Redesigning a nanobody against an FAD-dependent thymidylate synthase

The target is FAD-dependent thymidylate synthase from Negativicutes, a class of bacteria; the sequence used here may be only one domain of it. Enzymes of this family make the thymidine nucleotide needed for DNA, with a flavin as cofactor. Every structure and every outcome below is a model's prediction, not a laboratory measurement.

Target sequence: MIKLLSITPNYMEILQTAAGQCYQKNCPAGVIEHIIEAGHLSVLEHCSATFELDCSISVLLQITRHRHLSFTVQSSRGSELTSFYHTNNNALNVSLNEQMHNYSKLLASGGMSFEEAAYMLPKAAKYKLVVTGNFRAWFEYLPKRLCHRAQQEHQDIAAGIKTILAAEAPEIFNRNFMSCDHCSEWGCNFHV

The binder is a nanobody, a single antibody domain that meets its target mainly through three loops, CDR1, CDR2 and CDR3. Residues in both chains are numbered sequentially from the first one shown, not by an antibody scheme.

Starting nanobody: QVQLQESGGGLEQPGGSLRLSCATSGVSVSTYNVGWYRQAPGKQRELVATFLKGGTEVYADFVEGRFTISRDNAKNTVYLQMNGLRPEDTAVYYCHAFRDDRRTGSREEYWGQGTQVTVSS

The two are predicted to dock like this:
Amino acid sequence: MIKLLSITPNYMEILQTAAGQCYQKNCPAGVIEHIIEAGHLSVLEHCSATFELDCSISVLLQITRHRHLSFTVQSSRGSELTSFYHTNNNALNVSLNEQMHNYSKLLASGGMSFEEAAYMLPKAAKYKLVVTGNFRAWFEYLPKRLCHRAQQEHQDIAAGIKTILAAEAPEIFNRNFMSCDHCSEWGCNFHV
Amino acid sequence: QVQLQESGGGLEQPGGSLRLSCATSGVSVSTYNVGWYRQAPGKQRELVATFLKGGTEVYADFVEGRFTISRDNAKNTVYLQMNGLRPEDTAVYYCHAFRDDRRTGSREEYWGQGTQVTVSS
Repeated sequence: MIKLLSITPNYMEILQTAAGQCYQKNCPAGVIEHIIEAGHLSVLEHCSATFELDCSISVLLQITRHRHLSFTVQSSRGSELTSFYHTNNNALNVSLNEQMHNYSKLLASGGMSFEEAAYMLPKAAKYKLVVTGNFRAWFEYLPKRLCHRAQQEHQDIAAGIKTILAAEAPEIFNRNFMSCDHCSEWGCNFHV
Repeated sequence: QVQLQESGGGLEQPGGSLRLSCATSGVSVSTYNVGWYRQAPGKQRELVATFLKGGTEVYADFVEGRFTISRDNAKNTVYLQMNGLRPEDTAVYYCHAFRDDRRTGSREEYWGQGTQVTVSS
């Protein structure tokens, strides 16, 4: 699940005004496109977006390495986790479901804290979080996590974030962030 | 030939419920991202919710937990359960399907004809 909580209103007016400071002129909307294409992304820092989402502990450890994003994460010390990331492997999903059930049984026994029972949680157990980034942070995040070299769950989350950002700020985010035809990665098994 | 057929729109009172359906043909709801946009008179078309092919559910901020998107792969159908309806939910609701080409990044997308949802007392 991914939900938009906030995005900067009138973002094009803000971006055009900020770009105008560099040229001491009026900057039409088309100049923003040229600035992005030239790689001058600092103008994008003046707008931001905030999401609520859930992900496994595996993706949580990856996304929190993005230094220009800010996070508030659900604590497993104060609440029971109830869901897990479903894979394409049915046997694995059956095993994950059994592990989550056993975790809930330990909590129901009444002699164990949430923190103690959490040692049993699989990496696929889901956490809720709020994440905020400026438009540059999101613009630089998307190509890294839409790439097929990223873990599939993280690709799915990045696709969801792009879907919202492309709908809300199409001039900035309705674009191709990754194309294998323009990739310079040597020895990549996903696009050759 | 791709077709998106919406159904389930209508007139409802504030606090009421509706379930929209989008039956797809020519595309698979398991390989396309399929969801809902809405357009009120004099307003821009806006995202409501999307069910991504990977299983991620995406919601706009104004949904506020009132709507739930779901997918039935066997029926090739996407649903929008709309609860706690408000007068501001009055709009034409469009089914939308899209897929980005992994090699070129080009977007392939399709729209339904829309179904009217009206919320008034």

The site on the target combines three surfaces. One is a helical face with D156, A159, G160, K162, T163, I164, A167 and E168. Beside it runs the strand I2 to L5, preceded by M1. Loops supply H148, N174, N176, M178 and V192. In the starting model, the binder's CDR2 covers much of this: L52 lies against the target's A159 and T163, V58 against G160 and I164, and Y59 against M1. E57 and Y59 also pair backbone to backbone with the target strand. The framework residue L47 rests on I164 and A167. From CDR3, D100 forms a salt bridge with the target's K162, R102 sits on H148, and R107 brings a like charge close to K162.

The first mutant carries R102S and R103Y, both in CDR3. In the parent, R102 rests on the target's H148, while R103 only grazes S179, C180, D181 and H191. Predicted affinity decreases, and the parent stays as it was. S102 still meets H148 and adds M178, and Y103 settles on C180, so the contacts alone do not explain the drop. Losing arginine's length and positive charge may be part of it.

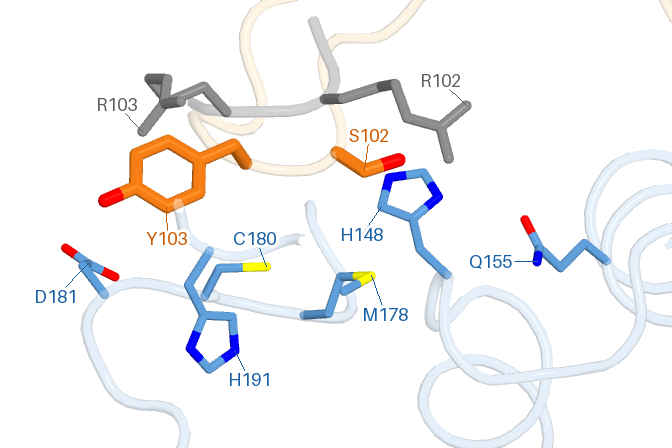
Close-up of R102S and R103Y, with the old side chains gray, the new ones orange and the target's residues blue, including H148, M178 and C180. Each close-up shows one of several predicted models, with close polar atoms joined by dashes; the discussion ignores those that don't recur across predictions.

The next mutant pairs D100P with R107N, again in CDR3. These two parent residues sit near the target's K162 with opposite effects: D100 bonds to it through charge, and R107 crowds it with a like charge. The model rates this mutant less likely to bind, and the parent is kept. P100 has no lasting contact, N107 just reaches K162, and Y59 loses its backbone bond to the target's L4. The likely reason is that proline has no charge to offer the lysine.

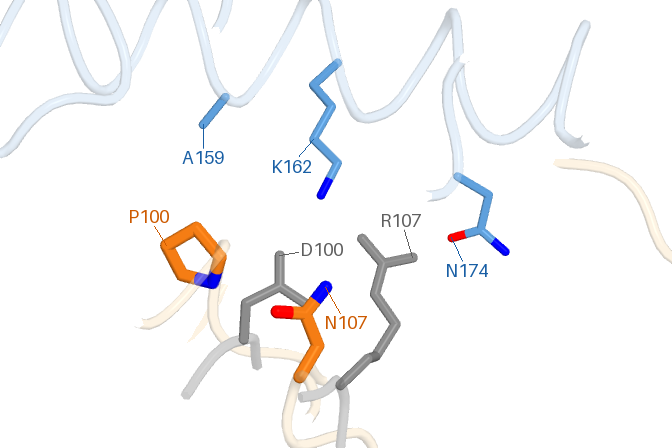
Close-up of D100P and R107N, with the target's A159, K162 and N174.

R102G and R103Y come together in another mutant of the same parent, so the arginine on the target's H148 gives way to a residue with no side chain, and its neighbor becomes aromatic. By the model, this version is also less likely to bind and is set aside. G102 pairs backbone to backbone with the target's C180, Y103 makes only glancing contacts, and G54 gains a backbone bond to D156. Against these gains, Y59 loses its bond to L4. An inference is that glycine cannot replace what the arginine side chain gives at H148.

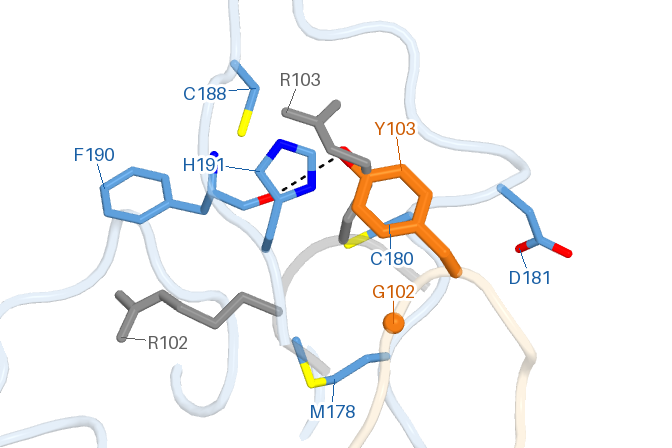
Close-up of R102G and R103Y, the old binder laid onto the new pose, with target residues including M178, C180 and H191.

D100T is a single edit, and it replaces the residue that holds the target's K162 by charge. Predicted affinity decreases sharply, and the parent is unchanged. The model does not settle on a trustworthy placement, so no new contacts can be read. Threonine is polar but uncharged, and the loss of the attraction to K162 is the probable cause.

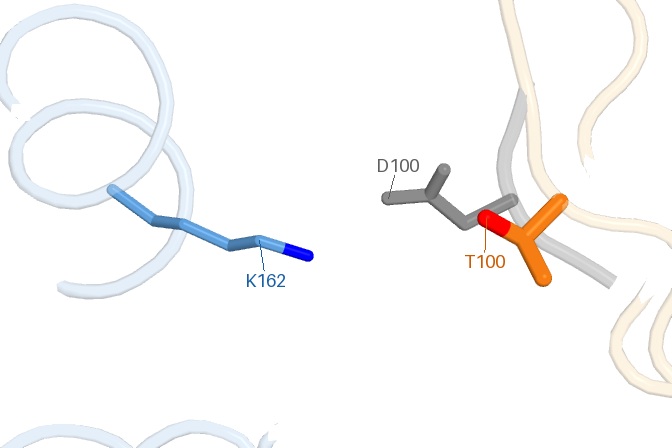
Close-up of D100T, the mutant laid onto the earlier design's pose, with the target's K162.

The following mutant combines G54H in CDR2 with D100Y in CDR3. G54 only skims the target's D156 in the parent, and D100 is the salt-bridge partner of K162. The model now considers binding much less likely, and neither edit is kept. H54 gains contacts with the target's Q152 and D156, and its backbone bonds to Y85 and D156. Y100 lies against K162 without an opposite charge, and Y59 again loses its bond to L4. The missing charge at 100 plausibly outweighs the gains at 54, though the pair cannot be separated.

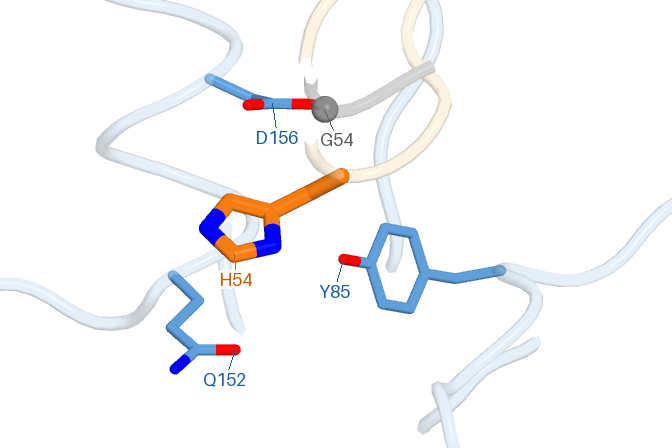
Close-up of G54H, with the target's Y85, Q152 and D156.

V58L changes one CDR2 residue, a valine that lies against the target's G160 and I164. Predicted affinity falls by a wide margin, and V58 remains in the parent. The model gives no reliable pose for L58, so its contacts are unknown. Leucine is as greasy as valine but larger, which suggests that the space beside G160 is tight.

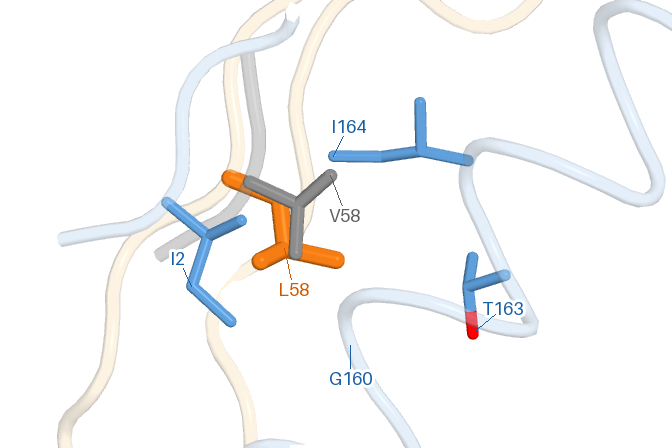
Close-up of V58L, with the target's I2, G160, T163 and I164.

Next come G54L and D100E. The first puts a greasy side chain where G54 merely skims the target's D156; the second keeps the negative charge facing K162 but on a longer side chain. Predicted affinity increases, and both edits pass into the parent. L54 now rests on the target's Q152 and D156, E100 keeps the salt bridge, and T56 gains hydrogen bonds to D156. Retaining the charge at 100 fits the result, but the two edits arrive together and neither can claim the gain.

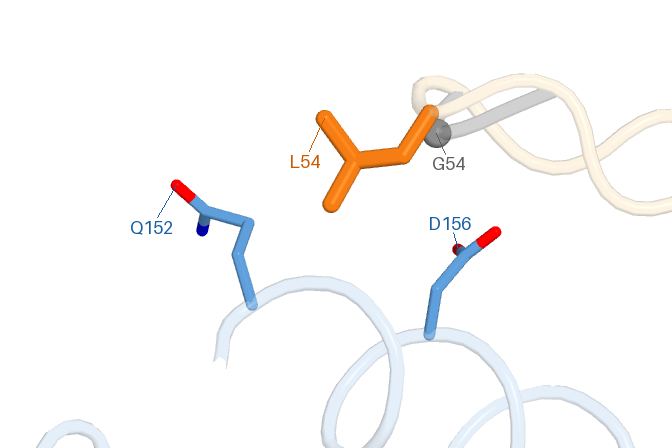
Close-up of G54L, with the target's Q152 and D156.

From this new parent, one mutant returns position 54 to glycine with L54G and adds R102S. It removes the leucine lying on the target's Q152 and D156, along with the arginine on H148. The model judges it less likely to bind, so L54 and R102 stay. G54 makes a backbone bond to D156 and S102 still touches H148, but L47 loses A167, and both Y59 and D61 lose contact with L4. Two shortened side chains probably leave the interface thinner, with the share of each unknown.

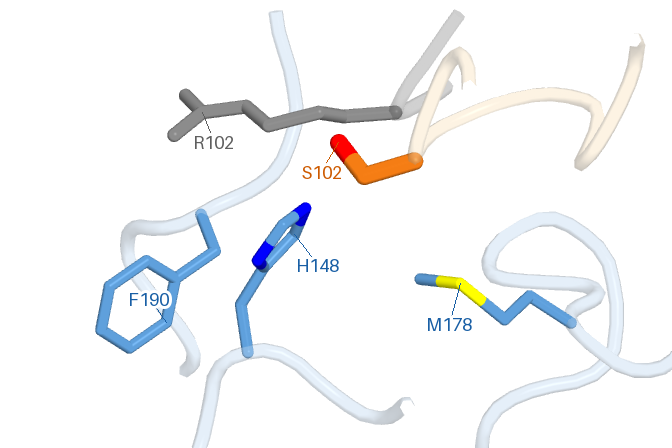
Close-up of R102S, with the target's H148, M178 and F190.

Y32W in CDR1 and K53S in CDR2 form the next pair. Neither parent residue has a lasting contact with the target. Predicted affinity increases, and W32 and S53 join the parent. Yet neither new residue touches the target either. Elsewhere, R102 gains a hydrogen bond to the target's H148, while L52 and T56 lose their contacts with D156. The contacts do not explain this improvement, and it cannot be assigned to one edit.

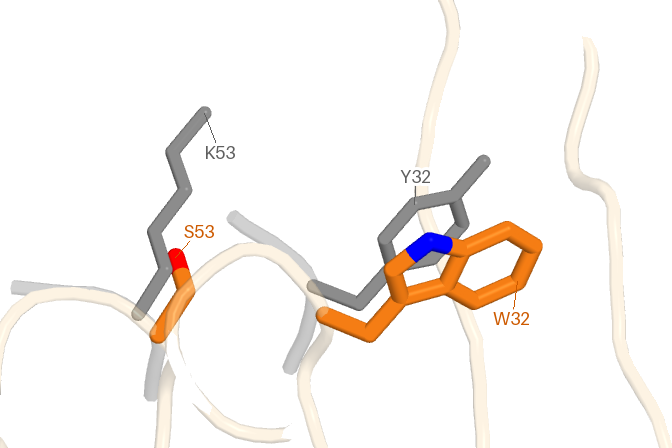
Close-up of Y32W and K53S, with no target residue close enough to be drawn.

Another mutant joins T50K in CDR2 to R107M in CDR3. In the current parent, T50 lightly touches the target's T163, and R107 does the same to N174. The predicted outcome is much weaker binding, and the parent is retained. With no dependable pose, the new contacts cannot be described. A plausible reading is that a long, charged lysine suits the spot beside T163 poorly, but R107M clouds the test.

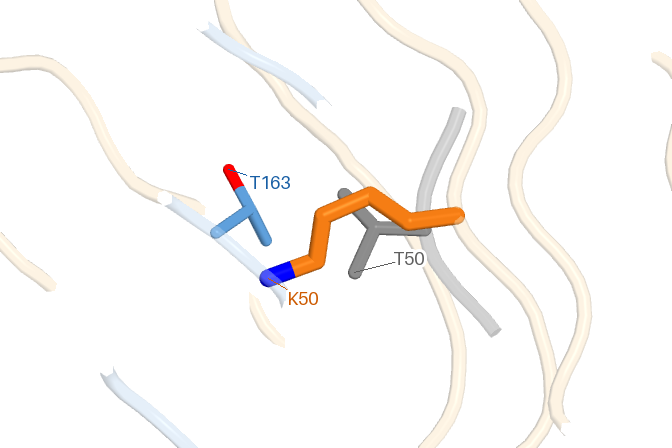
Close-up of T50K, with the target's T163.

R103K and T104G are neighboring edits in CDR3. R103 has no steady partner in this parent, whereas the backbone of T104 bonds to the target's N176. By the model's estimate, the mutant is less likely to bind, and the parent does not change. K103 does find company, touching the target's C180 and H191 and bonding to the backbone of H191. In exchange, G104 keeps only a faint contact with N176, and F98 comes away from T163. Those losses may outweigh the lysine's gains.

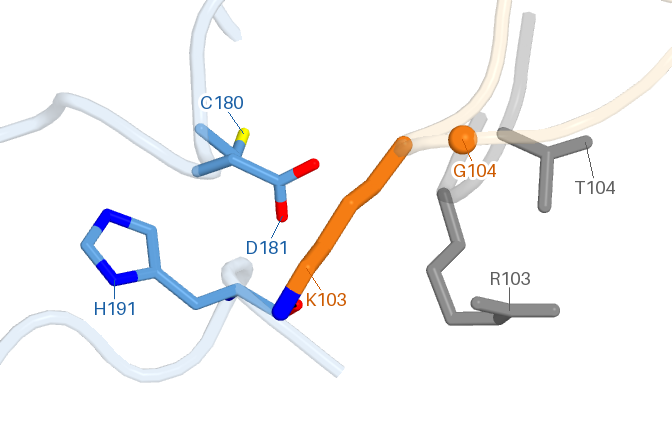
Close-up of R103K and T104G, with the target's C180, D181 and H191.

E57Y and Y59D alter two CDR2 residues that run along the target strand. E57 pairs with I2 through its backbone; Y59 lies against M1 and K3 and pairs with both I2 and L4. Predicted affinity drops heavily, and both original residues stay. Y57 keeps the bond to I2 and adds M1, but D59 retains only the bond to I2. The likeliest reason is that a small, charged aspartate cannot stand in for tyrosine's broad ring.

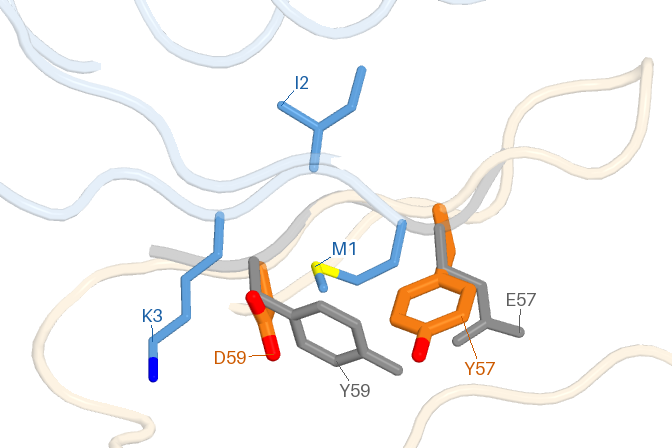
Close-up of E57Y and Y59D, with the target's M1, I2 and K3.

The next mutant brings E57K together with T104E. Both parent residues hold the target through their backbones, E57 at I2 and T104 at N176. The model makes this one far less likely to bind, and it is dropped. K57 and E104 keep only slight contacts, and Y59 loses M1, K3 and its bond to I2. L52 and T56 regain D156, evidently without making up for it. Weakened pairing with the target strand is a reasonable inference, though the edits remain tangled.

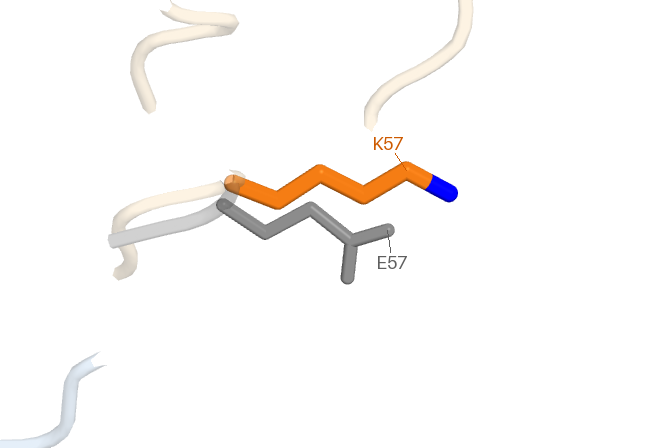
Close-up of E57K, with no target residue close enough to be drawn.

T50Y and T56Y place two aromatic rings in CDR2. The threonines they replace are modest partners, T50 grazing the target's T163 and T56 resting on I2. Predicted affinity decreases greatly, and the threonines are kept. The new rings actually touch more: Y50 meets T163, and Y56 reaches M1, I2, Y85, D156 and I157. But L47 loses I164, L52 loses A159 and Y59 loses M1. Perhaps the bulky rings displace neighbors that matter more.

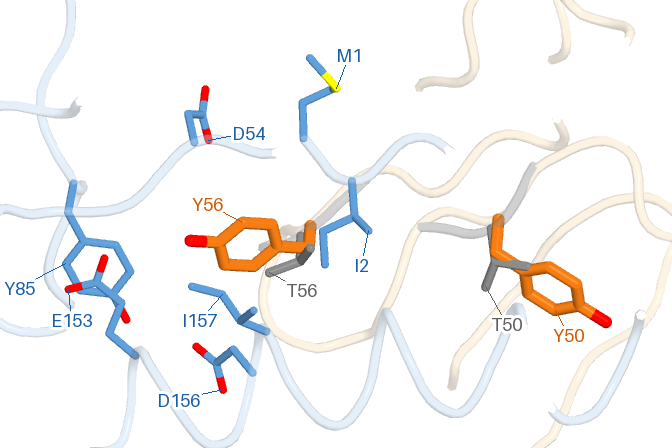
Close-up of T50Y and T56Y, with target residues including M1, I2, Y85, D156 and I157.

Y59T tests position 59 alone, trading the tyrosine that covers the target's M1 and K3 and pairs with I2 and L4. The mutant is much less likely to bind, by the model, and Y59 stays. T59 keeps the backbone bond to I2 but loses the one to L4 and both side-chain contacts. Threonine's small side chain probably cannot cover the surface that the ring does.

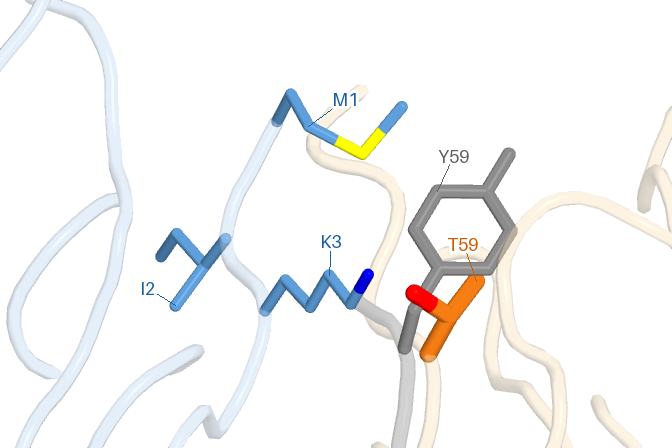
Close-up of Y59T, with the target's M1, I2 and K3.

L54S, also a single edit, replaces the leucine lying on the target's Q152 and D156. Predicted affinity increases, and S54 enters the parent. The serine gives up Q152 but still meets D156, and L52 gains contact with T163. A small polar side chain likely suits the charged D156 better than a greasy one.

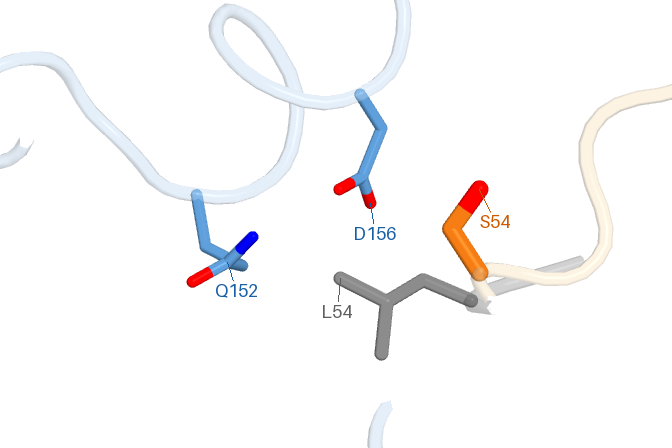
Close-up of L54S, with the target's Q152 and D156.

Y59I is then combined with F98L, so two aromatic residues become aliphatic. Y59 is the ring over the target's M1 and K3, and F98, in CDR3, lies on T163. The model predicts a large loss of affinity, and the parent keeps both rings. I59 retains only the bond to I2, L98 has no steady contact, and D61 loses L4. R103 and R107 gain hydrogen bonds to the backbone of F190 and to N174, respectively. Loss of the ring at 59 is a likely contributor; the role of F98L stays open.

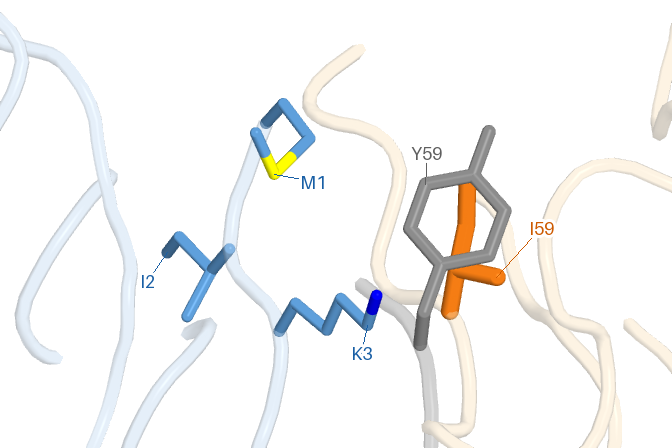
Close-up of Y59I, with the target's M1, I2 and K3.

L52Y changes the CDR2 leucine that lies against the target's A159 and T163. Predicted affinity decreases by a large margin, and L52 stays. The model offers no trustworthy pose, so any new contacts are unknown. Tyrosine is larger and more polar than leucine, which may not suit this small patch of the helix.

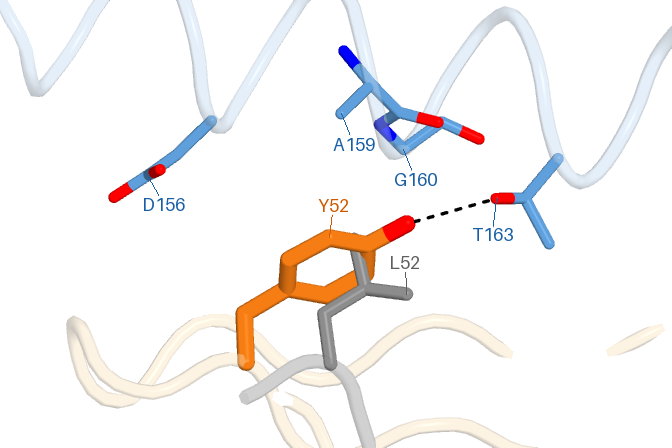
Close-up of L52Y, with the target's D156, A159, G160 and T163.

The overall best is therefore the parent carrying Y32W, K53S, G54S and D100E. Its predicted affinity is far higher than that of the starting nanobody, and the model is confident of its interface; whether it binds in reality is unknown.

Final nanobody: QVQLQESGGGLEQPGGSLRLSCATSGVSVSTWNVGWYRQAPGKQRELVATFLSSGTEVYADFVEGRFTISRDNAKNTVYLQMNGLRPEDTAVYYCHAFREDRRTGSREEYWGQGTQVTVSS

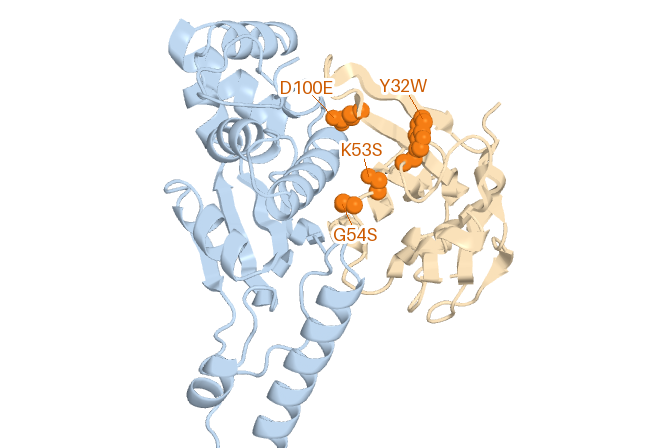
The whole final complex, with the target pale blue, the binder pale orange and the side chains that differ from the start shown as orange spheres.

What this target wants, as far as the predictions go, is a close-fitting CDR2 and a negative charge in CDR3. The clearest lessons come from single edits. Position 59 favors tyrosine, whose ring covers the target's M1 and K3 while its backbone pairs with I2 and L4; threonine is predicted to be far worse, and aspartate and isoleucine fare as badly in paired edits. Position 58 favors valine against G160 and I164, and even leucine is disfavored. Position 52 favors leucine on A159 and T163, not tyrosine. At position 54, beside D156, serine is preferred to leucine.

Position 100 needs an acid facing the target's K162. Threonine alone is strongly disfavored, and proline and tyrosine also do poorly in company. Glutamate keeps the salt bridge and belongs to the best design, but its advantage over aspartate was never isolated.

Other advice is more tentative, because the edits came in pairs. The predictions favor keeping T50 and T56 rather than adding bulk there, and keeping E57 and T104, whose backbones hold I2 and N176. R102 is worth keeping at H148, since serine and glycine both appear only in weaker mutants. F98, R103 and R107 have no clean test, and the benefit of W32 with S53 has no explanation in the contacts. Above all, the predictions warn against counting contacts: several mutants gain new ones and still lose predicted affinity when the charge at 100 or the tyrosine at 59 is gone.